A glycine sits exposed on one helix of the Hpt domain-containing protein from Acidobacterium. With no side chain, it leaves a flat spot among acidic neighbours, beside a second helix that offers proline, leucine and alanine. This is the site our nanobody faces.

Target sequence: MALDDEKLATIQIKLDAIWKASKPALLERLATLESSCGEWLDHPENEDARQTAHDAAHKLAGVLGTFGLARGSQIASEIERIVSTPGHEPLPQMPHLLAELREMIVVKQ

Starting nanobody: QVQLQESGGGLVQPGGSLRLSCAASGSILRLLAMGWYRQAPGKQREQVATITSKGGTIYADSVKGRFTISRDNAKNTVYLQMNSLKPEDTAVYYCNAFVLLRSGRYVNSWGQGTQVTVSS

Folding the sequences together gives this model.
Amino acid sequence: MALDDEKLATIQIKLDAIWKASKPALLERLATLESSCGEWLDHPENEDARQTAHDAAHKLAGVLGTFGLARGSQIASEIERIVSTPGHEPLPQMPHLLAELREMIVVKQ
Amino acid sequence: QVQLQESGGGLVQPGGSLRLSCAASGSILRLLAMGWYRQAPGKQREQVATITSKGGTIYADSVKGRFTISRDNAKNTVYLQMNSLKPEDTAVYYCNAFVLLRSGRYVNSWGQGTQVTVSS
Repeated sequence: MALDDEKLATIQIKLDAIWKASKPALLERLATLESSCGEWLDHPENEDARQTAHDAAHKLAGVLGTFGLARGSQIASEIERIVSTPGHEPLPQMPHLLAELREMIVVKQ
Repeated sequence: QVQLQESGGGLVQPGGSLRLSCAASGSILRLLAMGWYRQAPGKQREQVATITSKGGTIYADSVKGRFTISRDNAKNTVYLQMNSLKPEDTAVYYCNAFVLLRSGRYVNSWGQGTQVTVSS
């Protein structure tokens, strides 16, 4: 409806502002995920790195859908699954998943 | 701090072959992985192939048996040999690298992309 269009535009401006305010913290969590995954790929026995990656991936998976990044949430969930098993050898898709996730977050305006 | 330069794209007929290259340069302490994504018009970017510093590889199901990823560690370069090309392979192909910088930070870097067009 025409009246709802004006309110929808106002709501969209507010949602954009919430995203812009949240994006730096999300990028920081992504940087933590990248660093912990890199450390784990280099040193698969590093359980602190694996657990840090797990926690960061879990939190990203839970929040990205809220900002309309359903694909980003799916990628984060796949990373979480990869890092969930102690002692499991890192899989070669990990670097590509990280790259795709960063792209999703960075390109959203 | 990392620059990726793709090359080797072009126009080719179905059944043909192309070889893509991607050279990484910059403040690189260790390259943990390099690989390729592609994005077709109107579609989401998808993984094509990855190779890790330890030699592990993974391929998208749609390219298995037709594409081969390889790397030259001395040149920090990855190659994608694309055989038996199909119109469905038409896309911009992007190089990606996961890198430990000399600063101690782990980063992902993207190339600018190279166009591959497969048309009859």

Every structure and binding verdict here comes from computation, and none from experiment. Residues are numbered sequentially along each chain, not by an antibody scheme.

At the start, the binder's L32, F98 and Y106 surround that glycine, target G38, while binder R30 forms a salt bridge with target D42. Each round mutates the running best, initially this starting design.

## Round 1: Polar residues in CDR1

What do M34N and G35H do together? The variant is predicted to bind worse. Neither original residue holds a steady contact with the target, and the mutant cannot be placed reliably. These positions usually help build a nanobody's core, so the damage may be indirect.

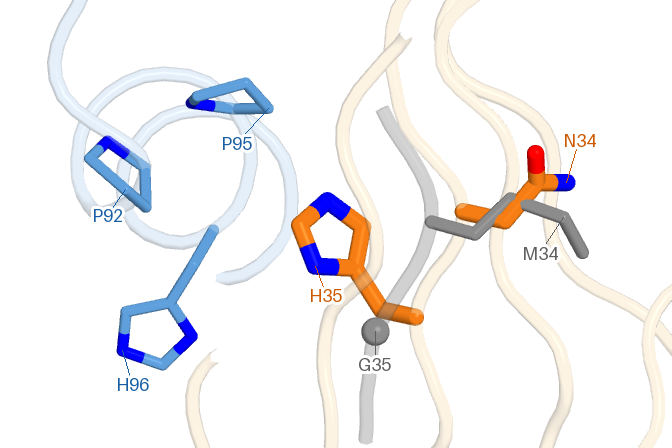
G35H and M34N near target P92, P95 and H96, with old side chains in gray, new ones in orange and target residues in blue. Throughout, dashed lines are the polar contacts of just the one model drawn; the discussion ignores those that don't recur across predictions.

## Round 2: An acid in CDR3

How does Y106E fare? It is expected to hurt. The tyrosine lies across target S35, G38 and E39 and hydrogen bonds to E39 and D42. The mutant's position is uncertain, but replacing a broad ring with a negative charge beside two acids is plausibly a poor trade.

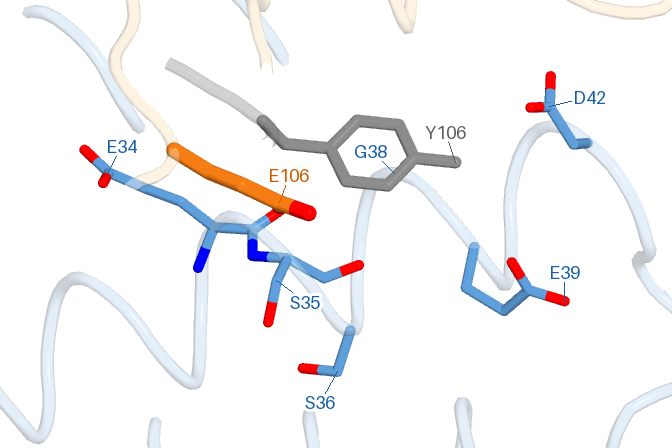
Y106E beside target S35, G38, E39 and D42.

## Round 3: Two arginines and a valine

What about L100R, Y106R and N108V? The modelled interaction gets weaker. Beforehand, binder L100 grazes target D42, binder Y106 covers the glycine patch and binder N108 rests on target A99. No dependable arrangement emerges afterward, so the loss cannot be assigned to one mutation.

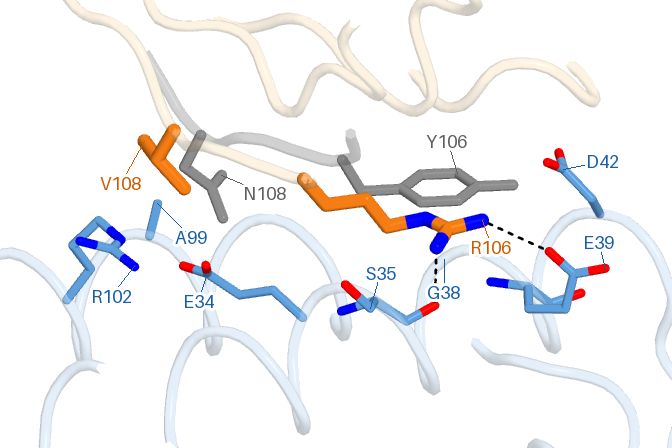
Y106R and N108V with target G38, E39, D42 and A99.

## Round 4: Moving an arginine

Does pairing R30N with Y106R change things? This pair is predicted to bind worse. It removes both the arginine that bridges to target D42 and the tyrosine ring over target G38. Either loss could matter, and the model is too uncertain to show what replaces them.

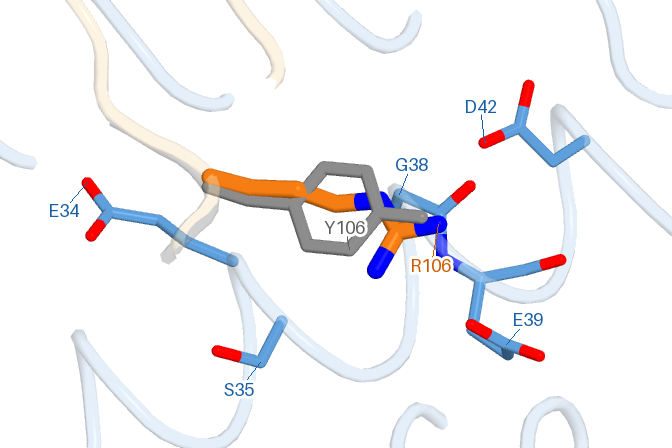
Y106R, overlaid on the earlier design's pose, near target G38, E39 and D42.

## Round 5: Across CDR2 and CDR3

What follows from T50N, N96W and Y106K? Together they are expected to hurt, leaving the starting design as the running best. Binder T50 only brushes target P92 and H96, and binder N96 skims target A99. The variant has no trustworthy placement. Losing the ring at binder position 106 is a suspect shared with the previous three rounds.

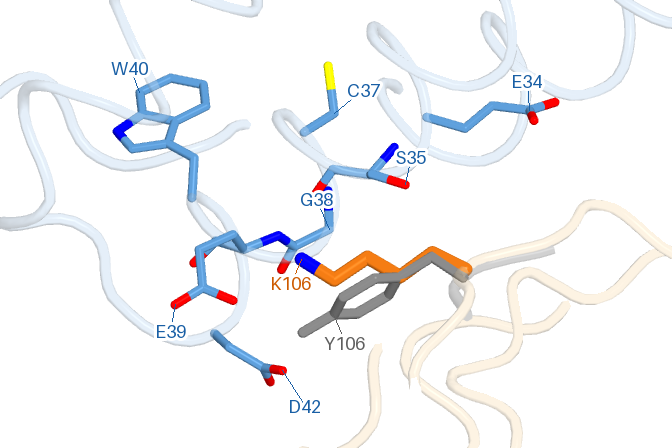
Y106K, superimposed on the earlier design's pose, by target S35, G38, E39 and D42.

## Round 6: Asparagine and histidine

How do L32N and N108H play out? The design is predicted to bind far better and becomes the running best. Where leucine simply leaned on target G38, binder N32 hydrogen bonds to that glycine's exposed backbone and to target D42. Binder H108 keeps the contact with target A99, extends to L98 and hydrogen bonds to E34, spanning both helices.

Elsewhere, binder S53 and K54 gain hydrogen bonds to target D42 as binder Y106 loses its own, and binder Y37 gains one to target H96. This round alone cannot divide the credit between the mutations.

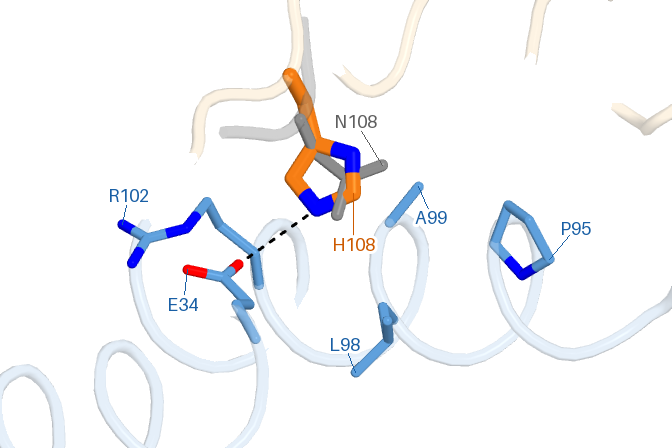
N108H among target E34, L98 and A99.

## Round 7: Three neighbours in CDR2

What happens with G56E, T57I and I58V? The modelled interaction weakens. Binder positions 56 and 57 only skim the area of target P92, before and after. The shorter valine holds target P92 but loses Q93. Binder S53 also gives up its bond to target D42, while binder K54 gains one to the backbone of target L41. These small changes reveal no clear cause.

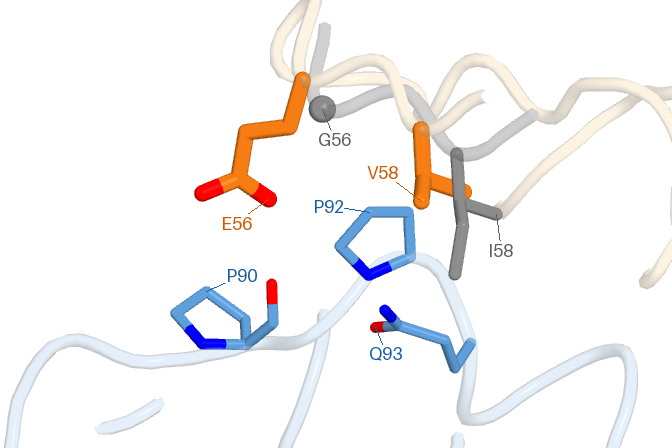
I58V and G56E near target P90, P92 and Q93.

## Round 8: Removing a side chain

What does I58G do alone? Predicted binding stays about the same, and the mutation is not kept. Glycine surrenders the isoleucine's packing against target P92 and Q93, while binder Y106 picks up target E34. That suggests the packing at position 58 is dispensable.

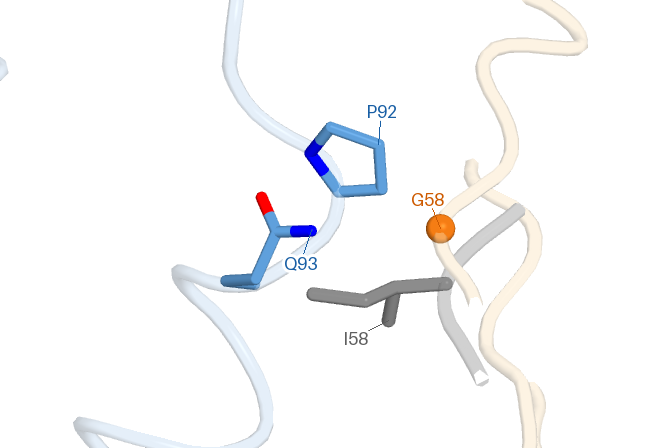
I58G beside target P92 and Q93.

## Round 9: Larger rings

How does the site receive N32W and H108Y? They are expected to hurt badly. The mutations replace the side chains that hydrogen bond to target G38, D42 and E34, and no convincing complex results. The bigger rings may not fit so close to the helices, though neither is tested alone.

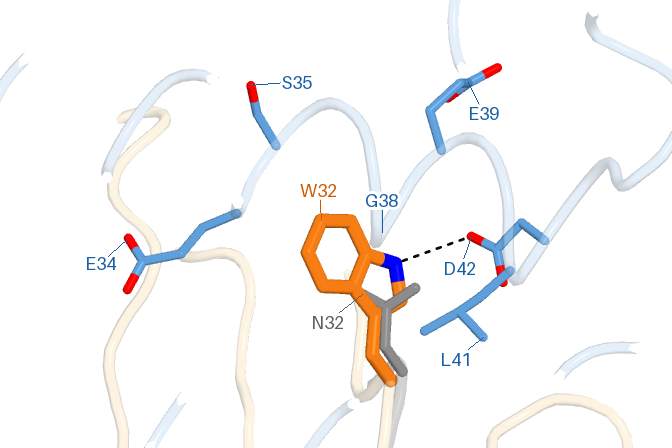
N32W against target G38, E39, L41 and D42.

## Round 10: Lysine to arginine

Does K54R make a difference? It is predicted to bind better and joins the running best. The lysine touches target D42 and hydrogen bonds to its backbone. Arginine drops that bond, but lies against target D42 and P44 and forms a salt bridge with E89. Its longer reach and flat charged tip probably suit this acidic edge, although the bridge does not persist in later models.

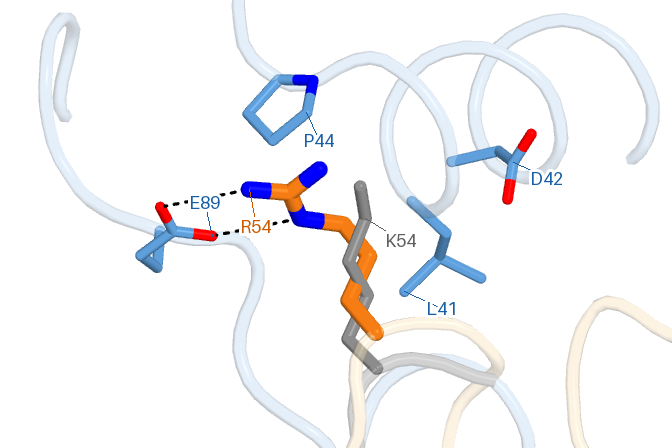
K54R with target D42, P44 and E89.

## Round 11: Smaller side chains

What comes of T57S, I58S and F98L? The modelled interaction gets much weaker. Binder F98 nestles among target E34, G38, L41 and L98, a patch that leucine hardly reaches. Binder S57 still grazes target P92, and S58 retains that proline but loses target Q93. Binder R30 and Y106 also lose polar links to target E39. Since position 58 tolerates even glycine, F98L is the likeliest cause.

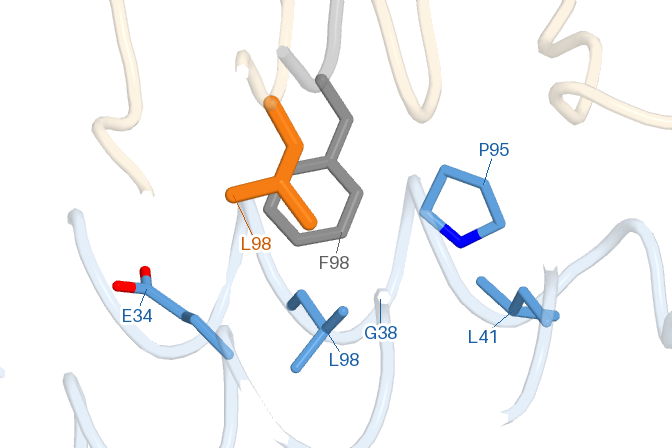
F98L among target E34, G38, L41 and L98.

## Round 12: Rings and a lysine

Where do T57Y, L100K and Y106H lead? The trio is expected to help, and all three are carried forward. Binder K100 turns a glancing contact with target E39 into a salt bridge. Binder H106 lets go of that glutamate but keeps a ring against target E34, S35 and G38. Binder Y57, like the threonine before it, scarcely meets target P92. Plausibly, lysine now handles the charge while histidine covers the flat patch, but no mutation is isolated.

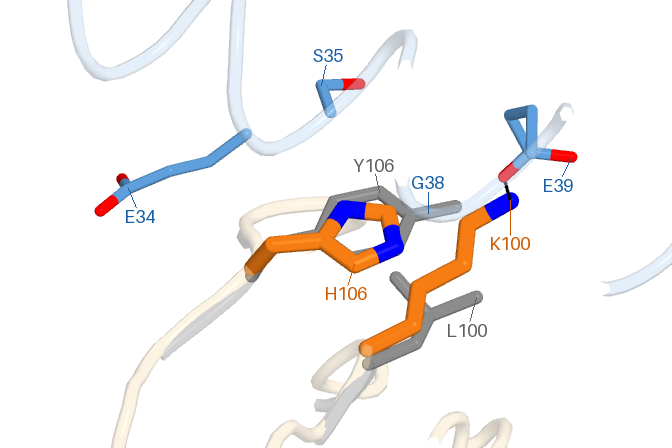
Y106H and L100K facing target E34, S35, G38 and E39.

## Round 13: Around the glycine

What is the effect of R30T, F98W and H106D? The variant is predicted to bind far worse. Threonine loses the salt bridge to target D42, and aspartate leaves target G38 while putting negative charge by E34. Tryptophan adds contacts with target C37 and P95, yet binder N32 loses its hold on target G38 and D42. The extra bulk may displace its neighbours, though the charge changes could equally be responsible.

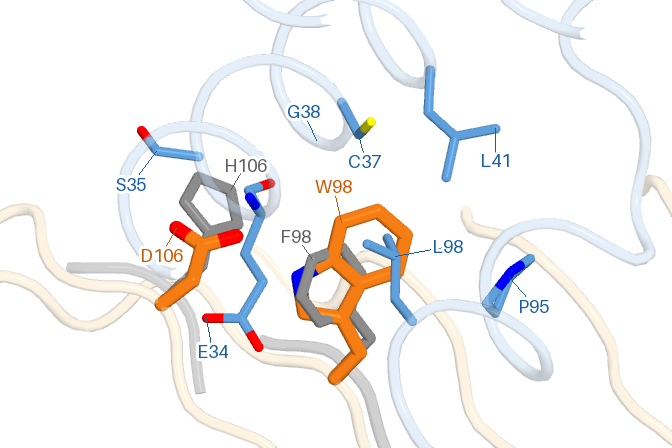
F98W and H106D with target E34, C37, G38, L41 and P95.

## Round 14: Lysine and leucine

How do R54K and F98L behave as a pair? The modelled interaction becomes far weaker, with no reliable geometry to inspect. One mutation undoes the arginine on target D42 and P44, and the other removes the ring between the helices. Both variants containing F98L fall sharply, which strengthens the case for phenylalanine without proving it.

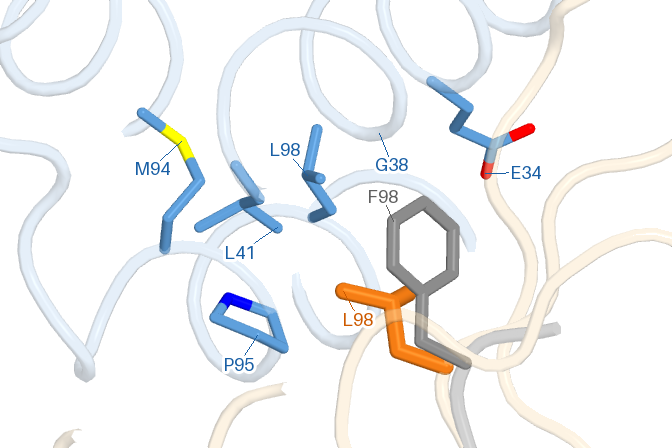
F98L, laid onto the earlier design's pose, near target E34, G38, L41 and L98.

## Round 15: One change each in CDR1 and CDR2

What do R30K and G56W bring? They are expected to hurt a great deal. Lysine still touches target D42 but lacks the arginine's salt bridge, and tryptophan presses on target P92 where glycine made little contact. The whole binder shifts, perhaps from the lost bridge, the added bulk or both.

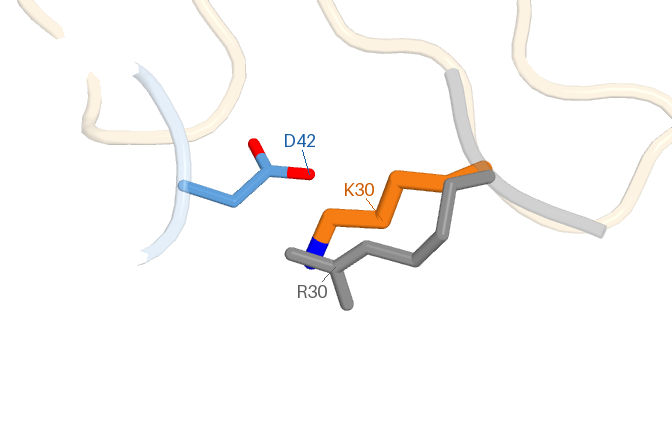
R30K next to target D42.

## Round 16: An acid in CDR1

What does N32E do? Predicted binding is essentially unchanged, so the running best keeps asparagine. Glutamate stays against target G38 but loses both hydrogen bonds and sits near the like charges of target E39 and D42. Binder S53 loses its bond to that aspartate too. The contacts do not explain this tolerance, which suggests the asparagine's bonds are not essential.

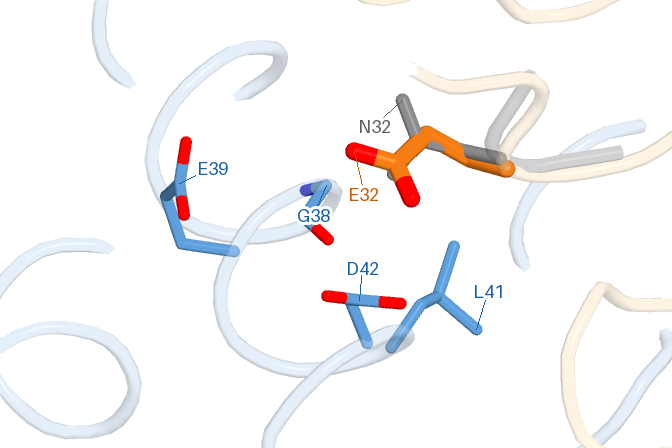
N32E beside target G38, E39 and D42.

## Round 17: Relocating a positive charge

What about N32K, T50Q and R54F? This design is predicted to bind much worse. It replaces binder N32 and R54, both partners of target D42, along with a threonine that only brushes target P92. Disturbing two neighbours of the aspartate may be costly, but the new placement is too doubtful to tell.

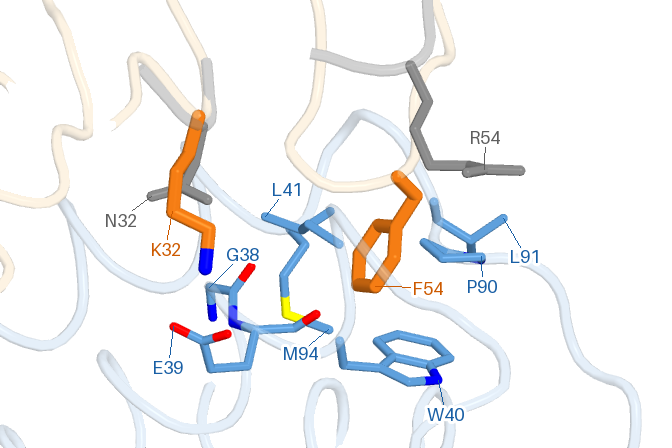
R54F and N32K, overlaid on the earlier design's pose, near target G38, E39, L41 and P90.

## Round 18: Histidine to asparagine

What happens with H108N alone? The modelled interaction gets weaker, and histidine stays. Asparagine retains target A99 but loses the hydrogen bond to E34 and the packing on L98, even as binder F98 gains target P95. This single reversal shows that H108 contributes to the prediction, probably by linking the two helices.

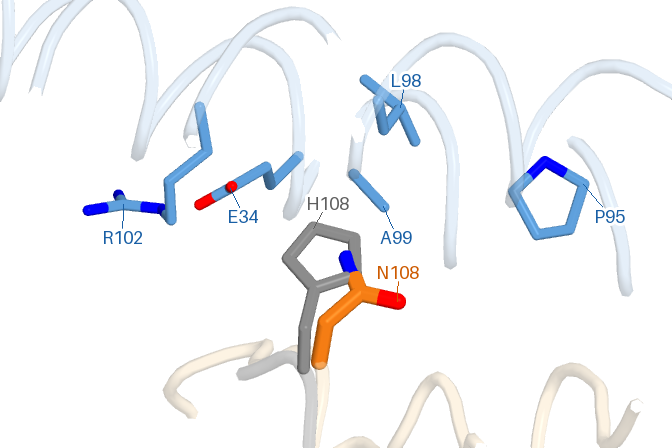
H108N with target E34, L98 and A99.

## What this target wants

The overall best is the design from round 12, which carries L32N, K54R, T57Y, L100K, Y106H and N108H. It is predicted to bind far better than the start, with a confidently modelled interface.

Final nanobody: QVQLQESGGGLVQPGGSLRLSCAASGSILRLNAMGWYRQAPGKQREQVATITSRGGYIYADSVKGRFTISRDNAKNTVYLQMNSLKPEDTAVYYCNAFVKLRSGRHVHSWGQGTQVTVSS

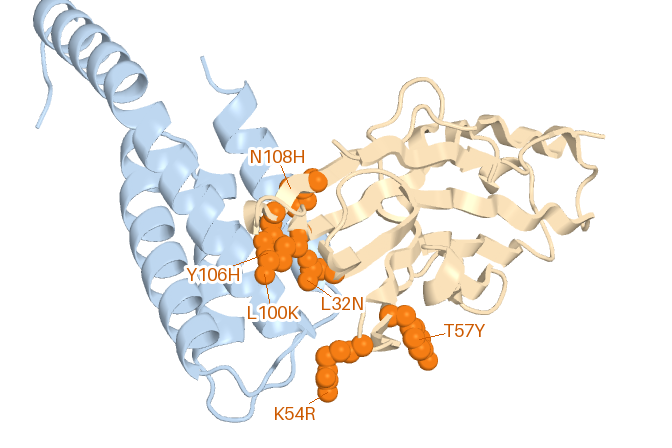
The final complex, with the target in pale blue, the binder in pale orange and side chains that differ from the start as orange spheres.

The predictions favor modestly sized rings at the centre: binder F98 between target G38, L41 and L98, binder H108 reaching from target E34 to A99, and histidine or tyrosine at binder position 106 over the glycine. Around them, they favor well-placed positive charges, with binder R30 and R54 at target D42 and binder K100 at target E39. Binder position 32 accepts asparagine or glutamate, and position 58 can do without its side chain.

They disfavor trading the ring at binder position 106 for an acid, lysine or arginine. Designs that resize F98, replace R30, put tryptophan or lysine at 32, or alter M34 and G35 are also predicted to bind worse, though those warnings come from combined mutations and are less certain.